Designing a minibinder for a Micrococcales winged helix-turn-helix protein

The site on this winged helix-turn-helix domain-containing protein from Micrococcales posed a mixed chemical problem. Its helices presented tryptophan rings among polar and charged groups, while a nearby loop offered serine hydroxyls and backbone. A binder had to cover the aromatic surface while replacing the hydrogen bonds that buried polar groups would otherwise make with water. All structures and outcomes here came from prediction, and no binding was measured.

The target sequence, possibly one domain of the full protein: MPNWEGFMIPTLRVLDDGIVRHWREFQPLVADAARLTETQKQEMLPSGSQVKYENRIGWAVSFLTNVGALSRPKRGHYTITDAGRQLISLFPGGVRERDIRRAPGWLRGVR

The starting binder, 72 residues long: ESFRARVLRRLRNLLESVPPSYTRIRRRLRRLIRRVERGEIDVGRIRRFGKMLEDRFGFQDQIEQVLELVNQ

In the starting model, binder Glu16 and Ser17 in the first helix met the target's Leu45–Ser47 loop and its helical Asn55 and Trp59, respectively. Binder Val18, Pro19, Phe57 and Gln60 gathered around target Trp59, while Pro19 and Tyr22 touched target Trp4. Each variant was compared with the incumbent, the best design up to that point. All changes were made in the binder.

Glu16→Ala + Gln60→Ser ranked far worse than the starting design. Glu16 had rested against target Leu45, Pro46 and Ser47, hydrogen bonding to both the side chain and backbone of Ser47. Gln60, in a binder loop, had lain against target Trp59. The shorter replacements probably could not reach these partners, but the variant could not be placed reliably, and neither change could be blamed alone.

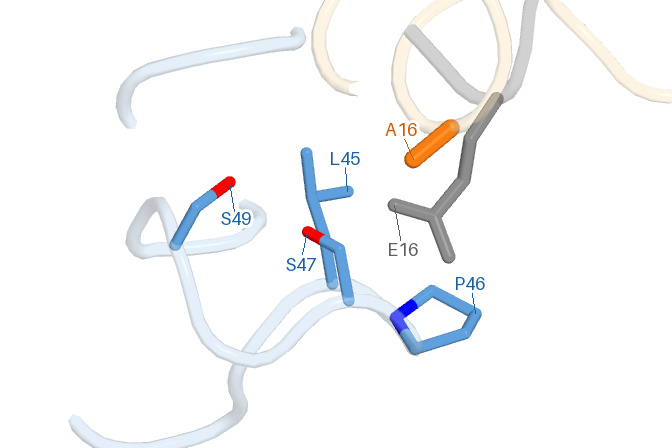
Glu16→Ala near target Leu45, Pro46, Ser47 and Ser49, with the old side chain gray, the new one orange and target residues blue. The close-ups each come from a single predicted structure, whose polar contacts are dashed; the text goes by what most predictions agree on, which may be fewer bonds.

Gln60→Lys ranked worse, and its position on the target was uncertain. Lysine had enough length, but it put a positive charge where a neutral amide had met target Trp59, which may have been harder to accommodate in a partly covered space.

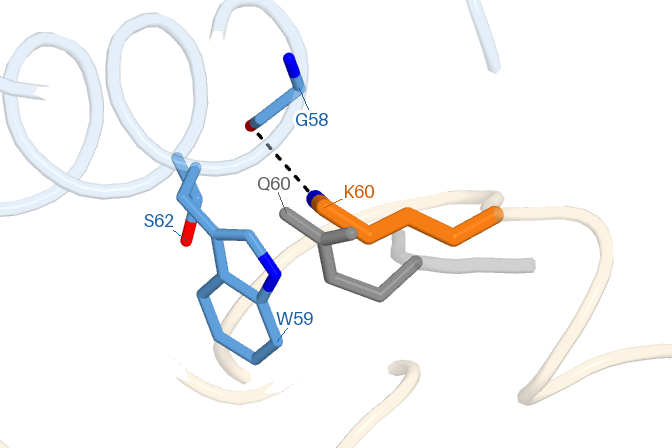
Gln60→Lys beside target Gly58, Trp59 and Ser62.

Glu16→Trp also ranked worse. No dependable arrangement of the complex emerged. An indole offers ample surface, but it cannot accept hydrogen bonds as the carboxylate could at target Ser47.

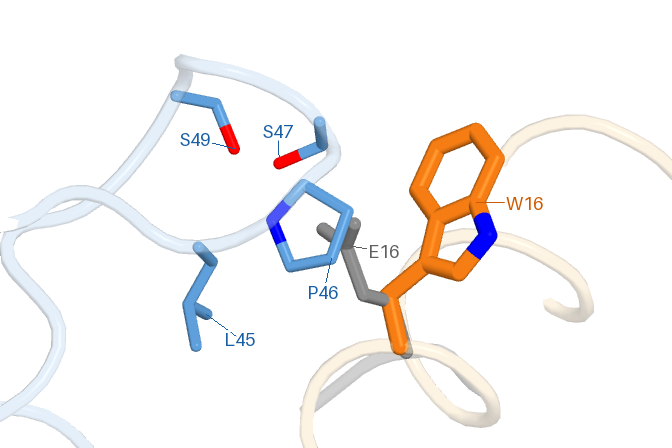
Glu16→Trp with target Leu45, Pro46, Ser47 and Ser49.

With Glu16→Arg, the design ranked far worse and had no trustworthy placement. Arginine reversed the charge and supplied donors where glutamate had supplied acceptors, a likely mismatch for the backbone NH and hydroxyl of target Ser47.

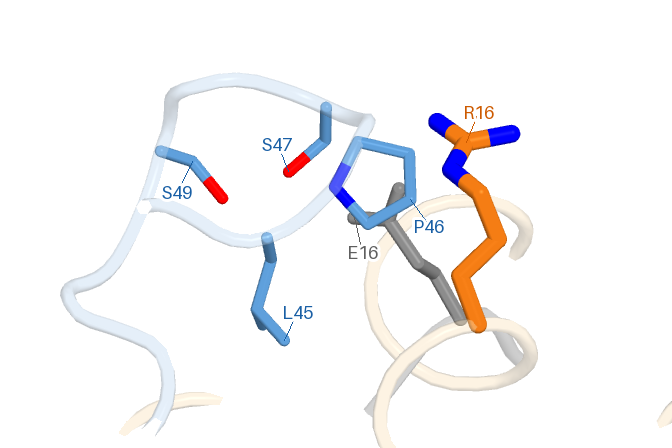
Glu16→Arg next to target Leu45, Pro46, Ser47 and Ser49.

Glu16→Phe ranked worse. A phenyl ring might have covered target Leu45 and Pro46, but it had no polar group for Ser47, and the model settled on no convincing complex.

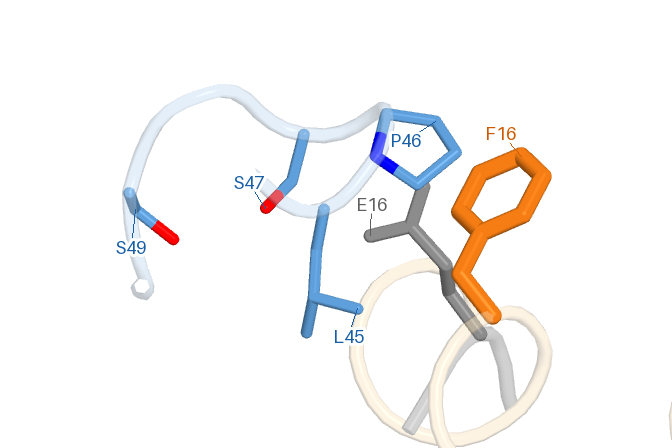
Glu16→Phe alongside target Leu45, Pro46, Ser47 and Ser49.

The pair Glu16→Arg + Phe59→Leu ranked far worse, again without a reliable placement. Binder Phe59, a loop residue, had touched target Arg72 and hydrogen bonded through its backbone to target Ser62. Since Glu16→Arg had already produced a large drop alone, this said little about the leucine.

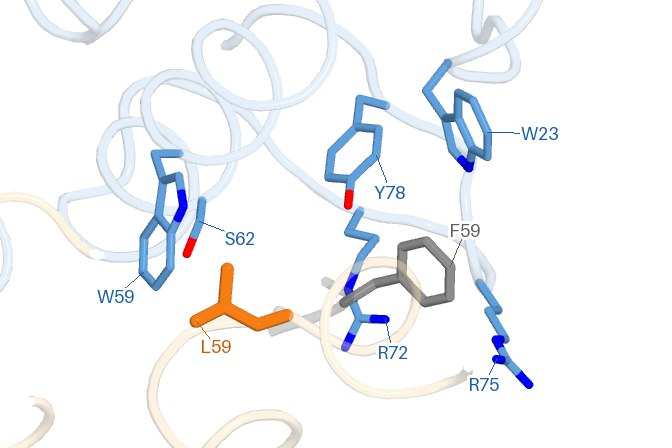
Phe59→Leu among target Trp23, Trp59, Ser62, Arg72, Arg75 and Tyr78.

Glu16→Leu ranked worse. Leucine was close to glutamate in size, yet the binder's placement became uncertain. This suggested that the target loop needed the carboxylate's polar contacts as well as a side chain to fill the space.

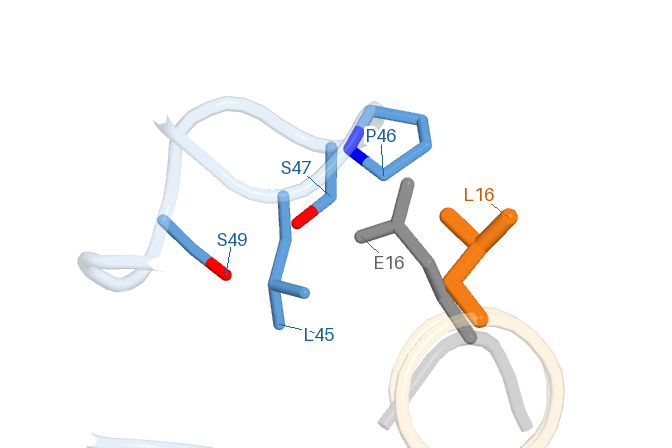
Glu16→Leu by target Leu45, Pro46, Ser47 and Ser49.

Phe59→His ranked better and became the incumbent. Histidine kept the backbone hydrogen bond to target Ser62 and gave up the contact with Arg72. Elsewhere, the side chain of binder Ser17 gained hydrogen bonds to target Asn55 and Trp59, and binder Tyr22 gained one to target Trp4. The smaller, more polar ring may have let the binder settle differently, since it added no contact itself.

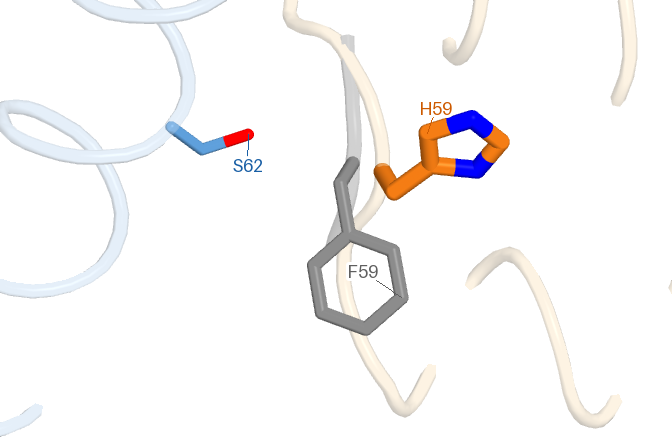
Phe59→His near target Ser62, with the old binder overlaid on the new pose.

Thr23→Pro ranked better and was carried forward with His59. Neither residue made lasting contact with the target, and binder Gln60 lost a hydrogen bond to the backbone of target Gly58, so the contacts did not explain the gain. Position 23 began the second helix, where proline is often well suited and might have steadied the preceding loop.

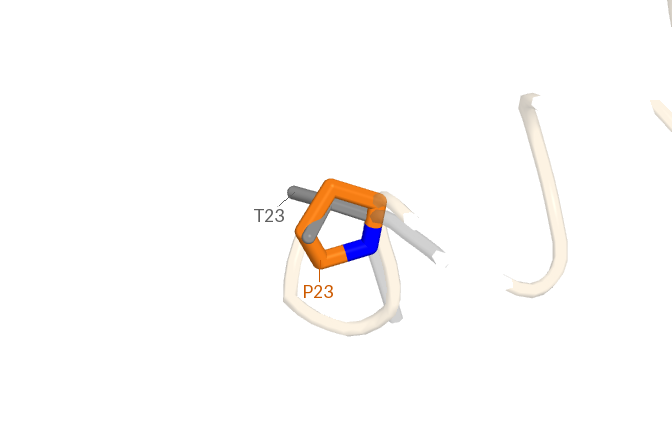
Thr23→Pro, with no target residue near enough to be drawn.

Asn13→Arg, in the first helix, ranked worse. Neither side chain engaged the target consistently, leaving the decline unexplained by contacts.

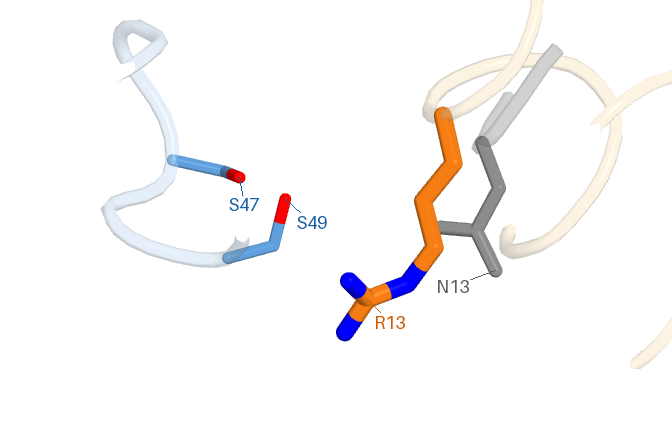
Asn13→Arg with target Ser47 and Ser49.

For Glu16→Met, the ranking was far worse. In the incumbent, Glu16 touched target Leu45 and Ser47 and hydrogen bonded to Ser47 and Ser49. Methionine merely rested against Ser47. Binder Ser17 also lost its side-chain hydrogen bonds to target Asn55 and Trp59, and binder Phe57 lost its backbone bond to target Ser62. The carboxylate therefore seemed to help position much of the interface.

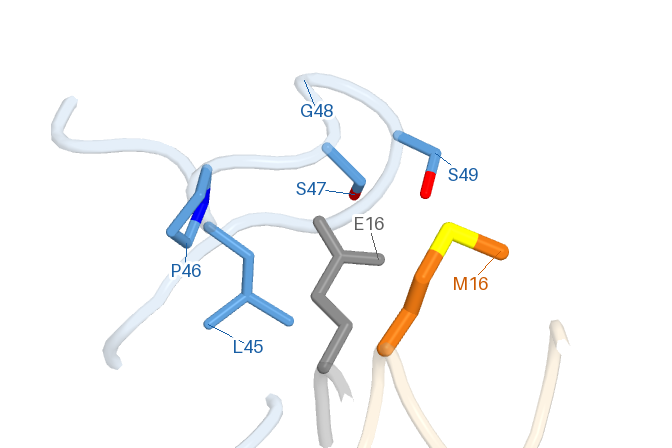
Glu16→Met beside target Leu45, Pro46, Ser47, Gly48 and Ser49.

Ser17→Gly ranked far worse. Serine had hydrogen bonded to target Asn55 and Trp59 through both side chain and backbone, whereas glycine kept only the backbone bond to Trp59. Binder Leu14 came against that tryptophan and binder Gly58 gained a backbone bond to target Ser62, but these evidently did not compensate. Losing the hydroxyl probably mattered, and glycine may also have loosened the end of the first helix.

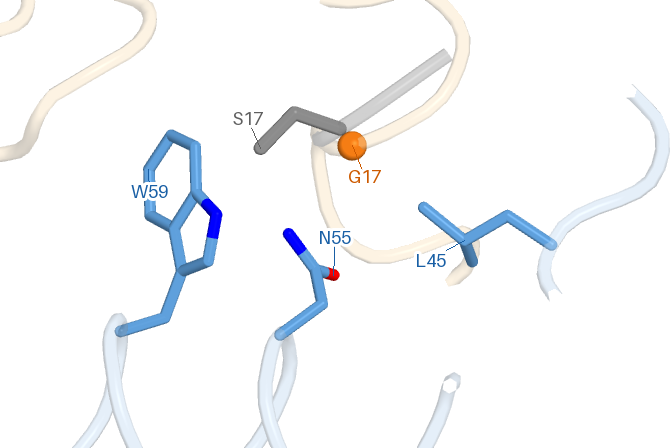
Ser17→Gly near target Leu45, Asn55 and Trp59.

Glu16→Arg, now made in the incumbent carrying Pro23 and His59, ranked far worse. The hydrogen bonds to target Ser47 and Ser49 gave way to a complex that could not be modelled with confidence. The gains elsewhere had not made this position tolerant of charge reversal.

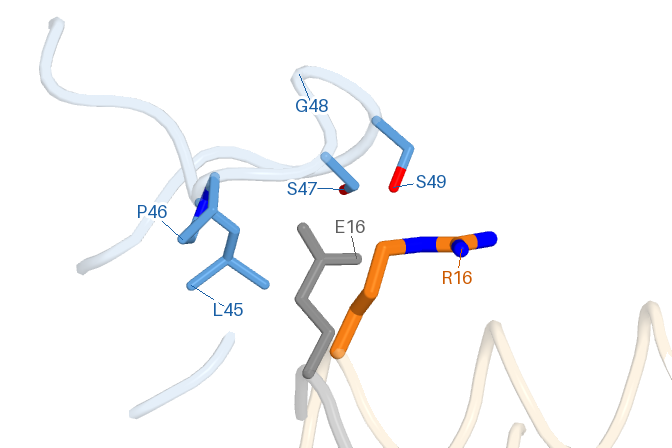
Glu16→Arg facing target Leu45, Pro46, Ser47, Gly48 and Ser49.

Val18→Leu + Pro20→Glu, both in the loop after the first helix, ranked better and joined Pro23 and His59 in the incumbent. Leucine kept valine's contact with target Trp59, and binder Leu14 now touched that ring too, although binder Tyr22 lost its hydrogen bond to target Trp4. Pro20 had only grazed target Arg56, and Glu20 made no persistent contact. Fuller hydrophobic cover of Trp59 was a plausible reason, but the two changes were not tested separately.

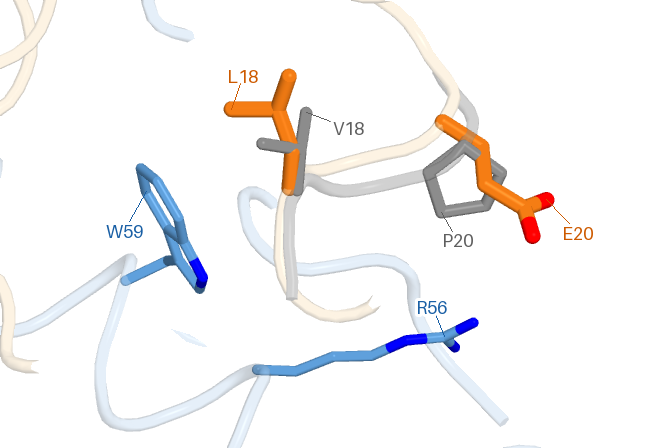
Val18→Leu + Pro20→Glu with target Arg56 and Trp59.

Leu18→Ala + Pro19→Ile ranked worse. Ala18 touched both target tryptophans, Trp4 and Trp59, and made a backbone hydrogen bond to target Asn55, while Ile19 lost proline's contact with Trp4. Binder Tyr22 regained its bond to Trp4, and binder Arg56 formed a backbone bond to target Arg101. However, binder Ser17 now only leaned against Trp59, having lost its hydrogen bonds to that residue and its side-chain bond to Asn55. The loop had apparently shifted at the serine's expense, though which change caused this was unclear.

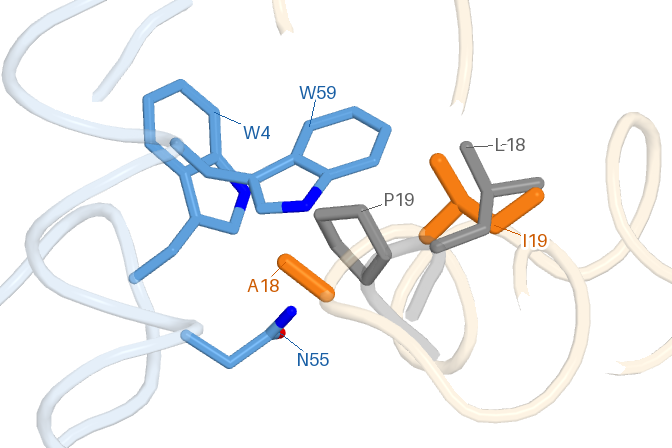
Leu18→Ala + Pro19→Ile among target Trp4, Asn55 and Trp59.

Phe57→Val, in the third helix, ranked far worse. Phenylalanine had spanned target Trp4 and Trp59. Valine retained the Trp59 contact and the backbone hydrogen bonds to target Ser62 and Phe63, but no longer reached Trp4. Binder Tyr22 also left Trp4 and met target Glu97, and binder Gln60 lost contact with Ser62. New hydrogen bonds from binder Ser21 to Trp4 and from the binder Arg56 backbone to target Arg101 did not offset this. The large ring was probably needed to fill the space beside both tryptophans.

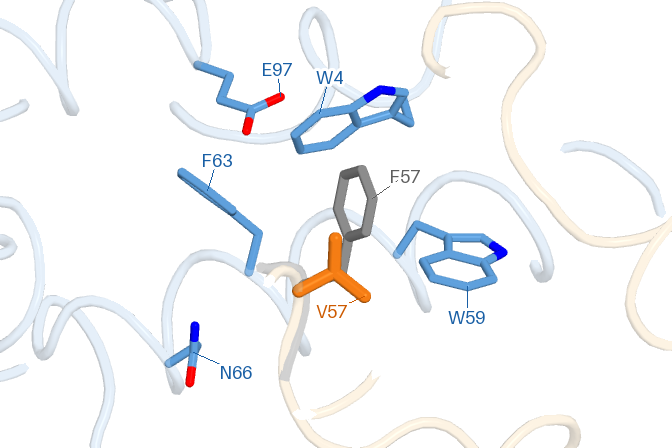
Phe57→Val with target Trp4, Trp59, Phe63, Asn66 and Glu97.

Glu16→Met + His59→Arg ranked far worse. Methionine again touched only target Ser47 and lost the hydrogen bonds to the loop. Binder Arg59 kept the backbone bond to target Ser62 but brought a positive charge close to target Arg72. Repulsion may have contributed, although the methionine alone had caused a large drop in an earlier incumbent.

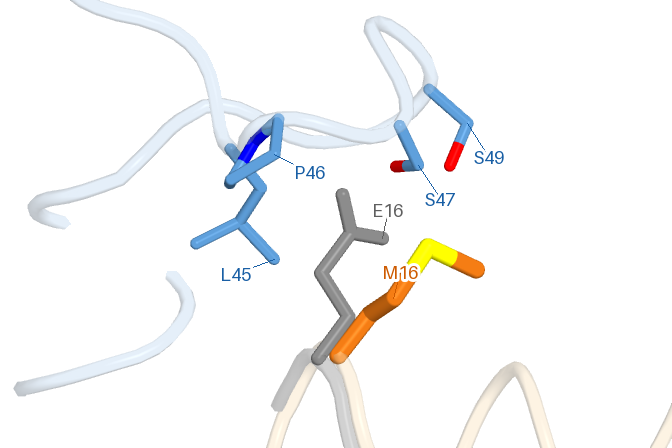
Glu16→Met near target Leu45, Pro46, Ser47 and Ser49.

Leu18→Asp + His59→Phe ranked far worse. Aspartate lost leucine's contact with target Trp59, as might be expected of a short, charged group that favors water. Phenylalanine kept the backbone bond to target Ser62, but binder Ser17 lost its side-chain bond to target Asn55. Both changes could have contributed, since one removed hydrophobic cover and the other reversed an earlier gain.

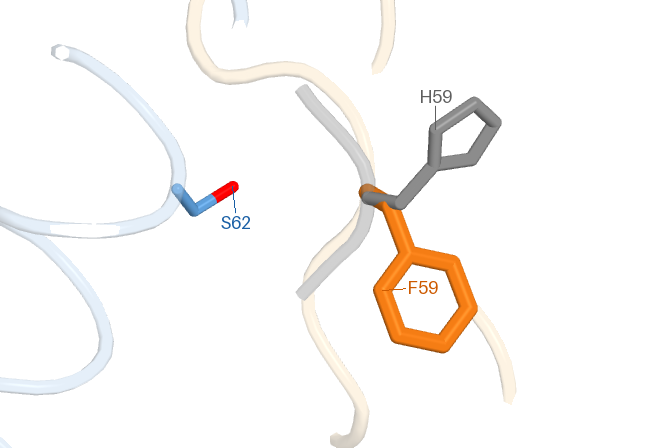
His59→Phe beside target Ser62.

The best design overall carried Val18→Leu + Pro20→Glu + Thr23→Pro + Phe59→His. It ranked far better than the start, and its interface was predicted with confidence.

Its sequence: ESFRARVLRRLRNLLESLPESYPRIRRRLRRLIRRVERGEIDVGRIRRFGKMLEDRFGHQDQIEQVLELVNQ

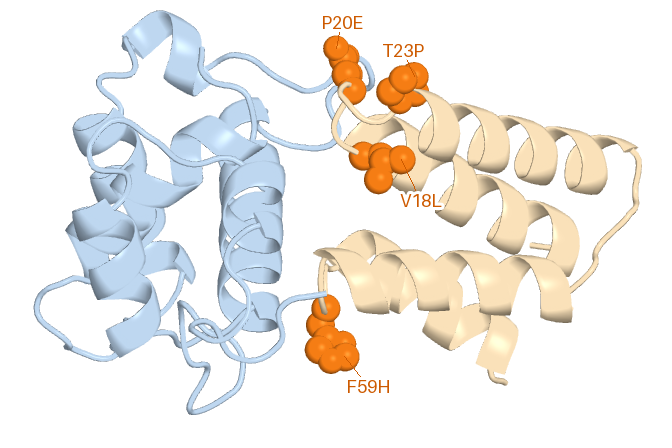
The final complex, with the target pale blue, the binder pale orange and side chains that differ from the start shown as orange spheres.

The predictions favored a binder that covered the target's tryptophans and anchored itself with specific hydrogen bonds. Binder position 16 needed glutamate, with its acceptors for target Ser47 and Ser49, and position 17 favored serine, with its hydroxyl for target Asn55 and Trp59. Position 57 favored a large aromatic side chain reaching both target Trp4 and Trp59. Binder Leu14, Leu18, Pro19, Gln60 and Ile63 completed the cover of Trp59, while Pro19 and Tyr22 lay against Trp4. Histidine was preferred to phenylalanine at binder position 59, and proline to threonine at 23. In the final model, binder Tyr22 and Arg56 also engaged target Glu97, and the backbone of binder Asp55 and Arg56 bonded to target Asn66, though these contacts were not tested directly.

The predictions argued against hydrophobic or positive side chains at binder position 16, glycine at 17, a small side chain at 57, lysine at 60 and arginine at 13. With less certainty, because the changes came in pairs, they also disfavored aspartate at 18, alanine at 18 together with isoleucine at 19, and a positive charge at 59 next to target Arg72.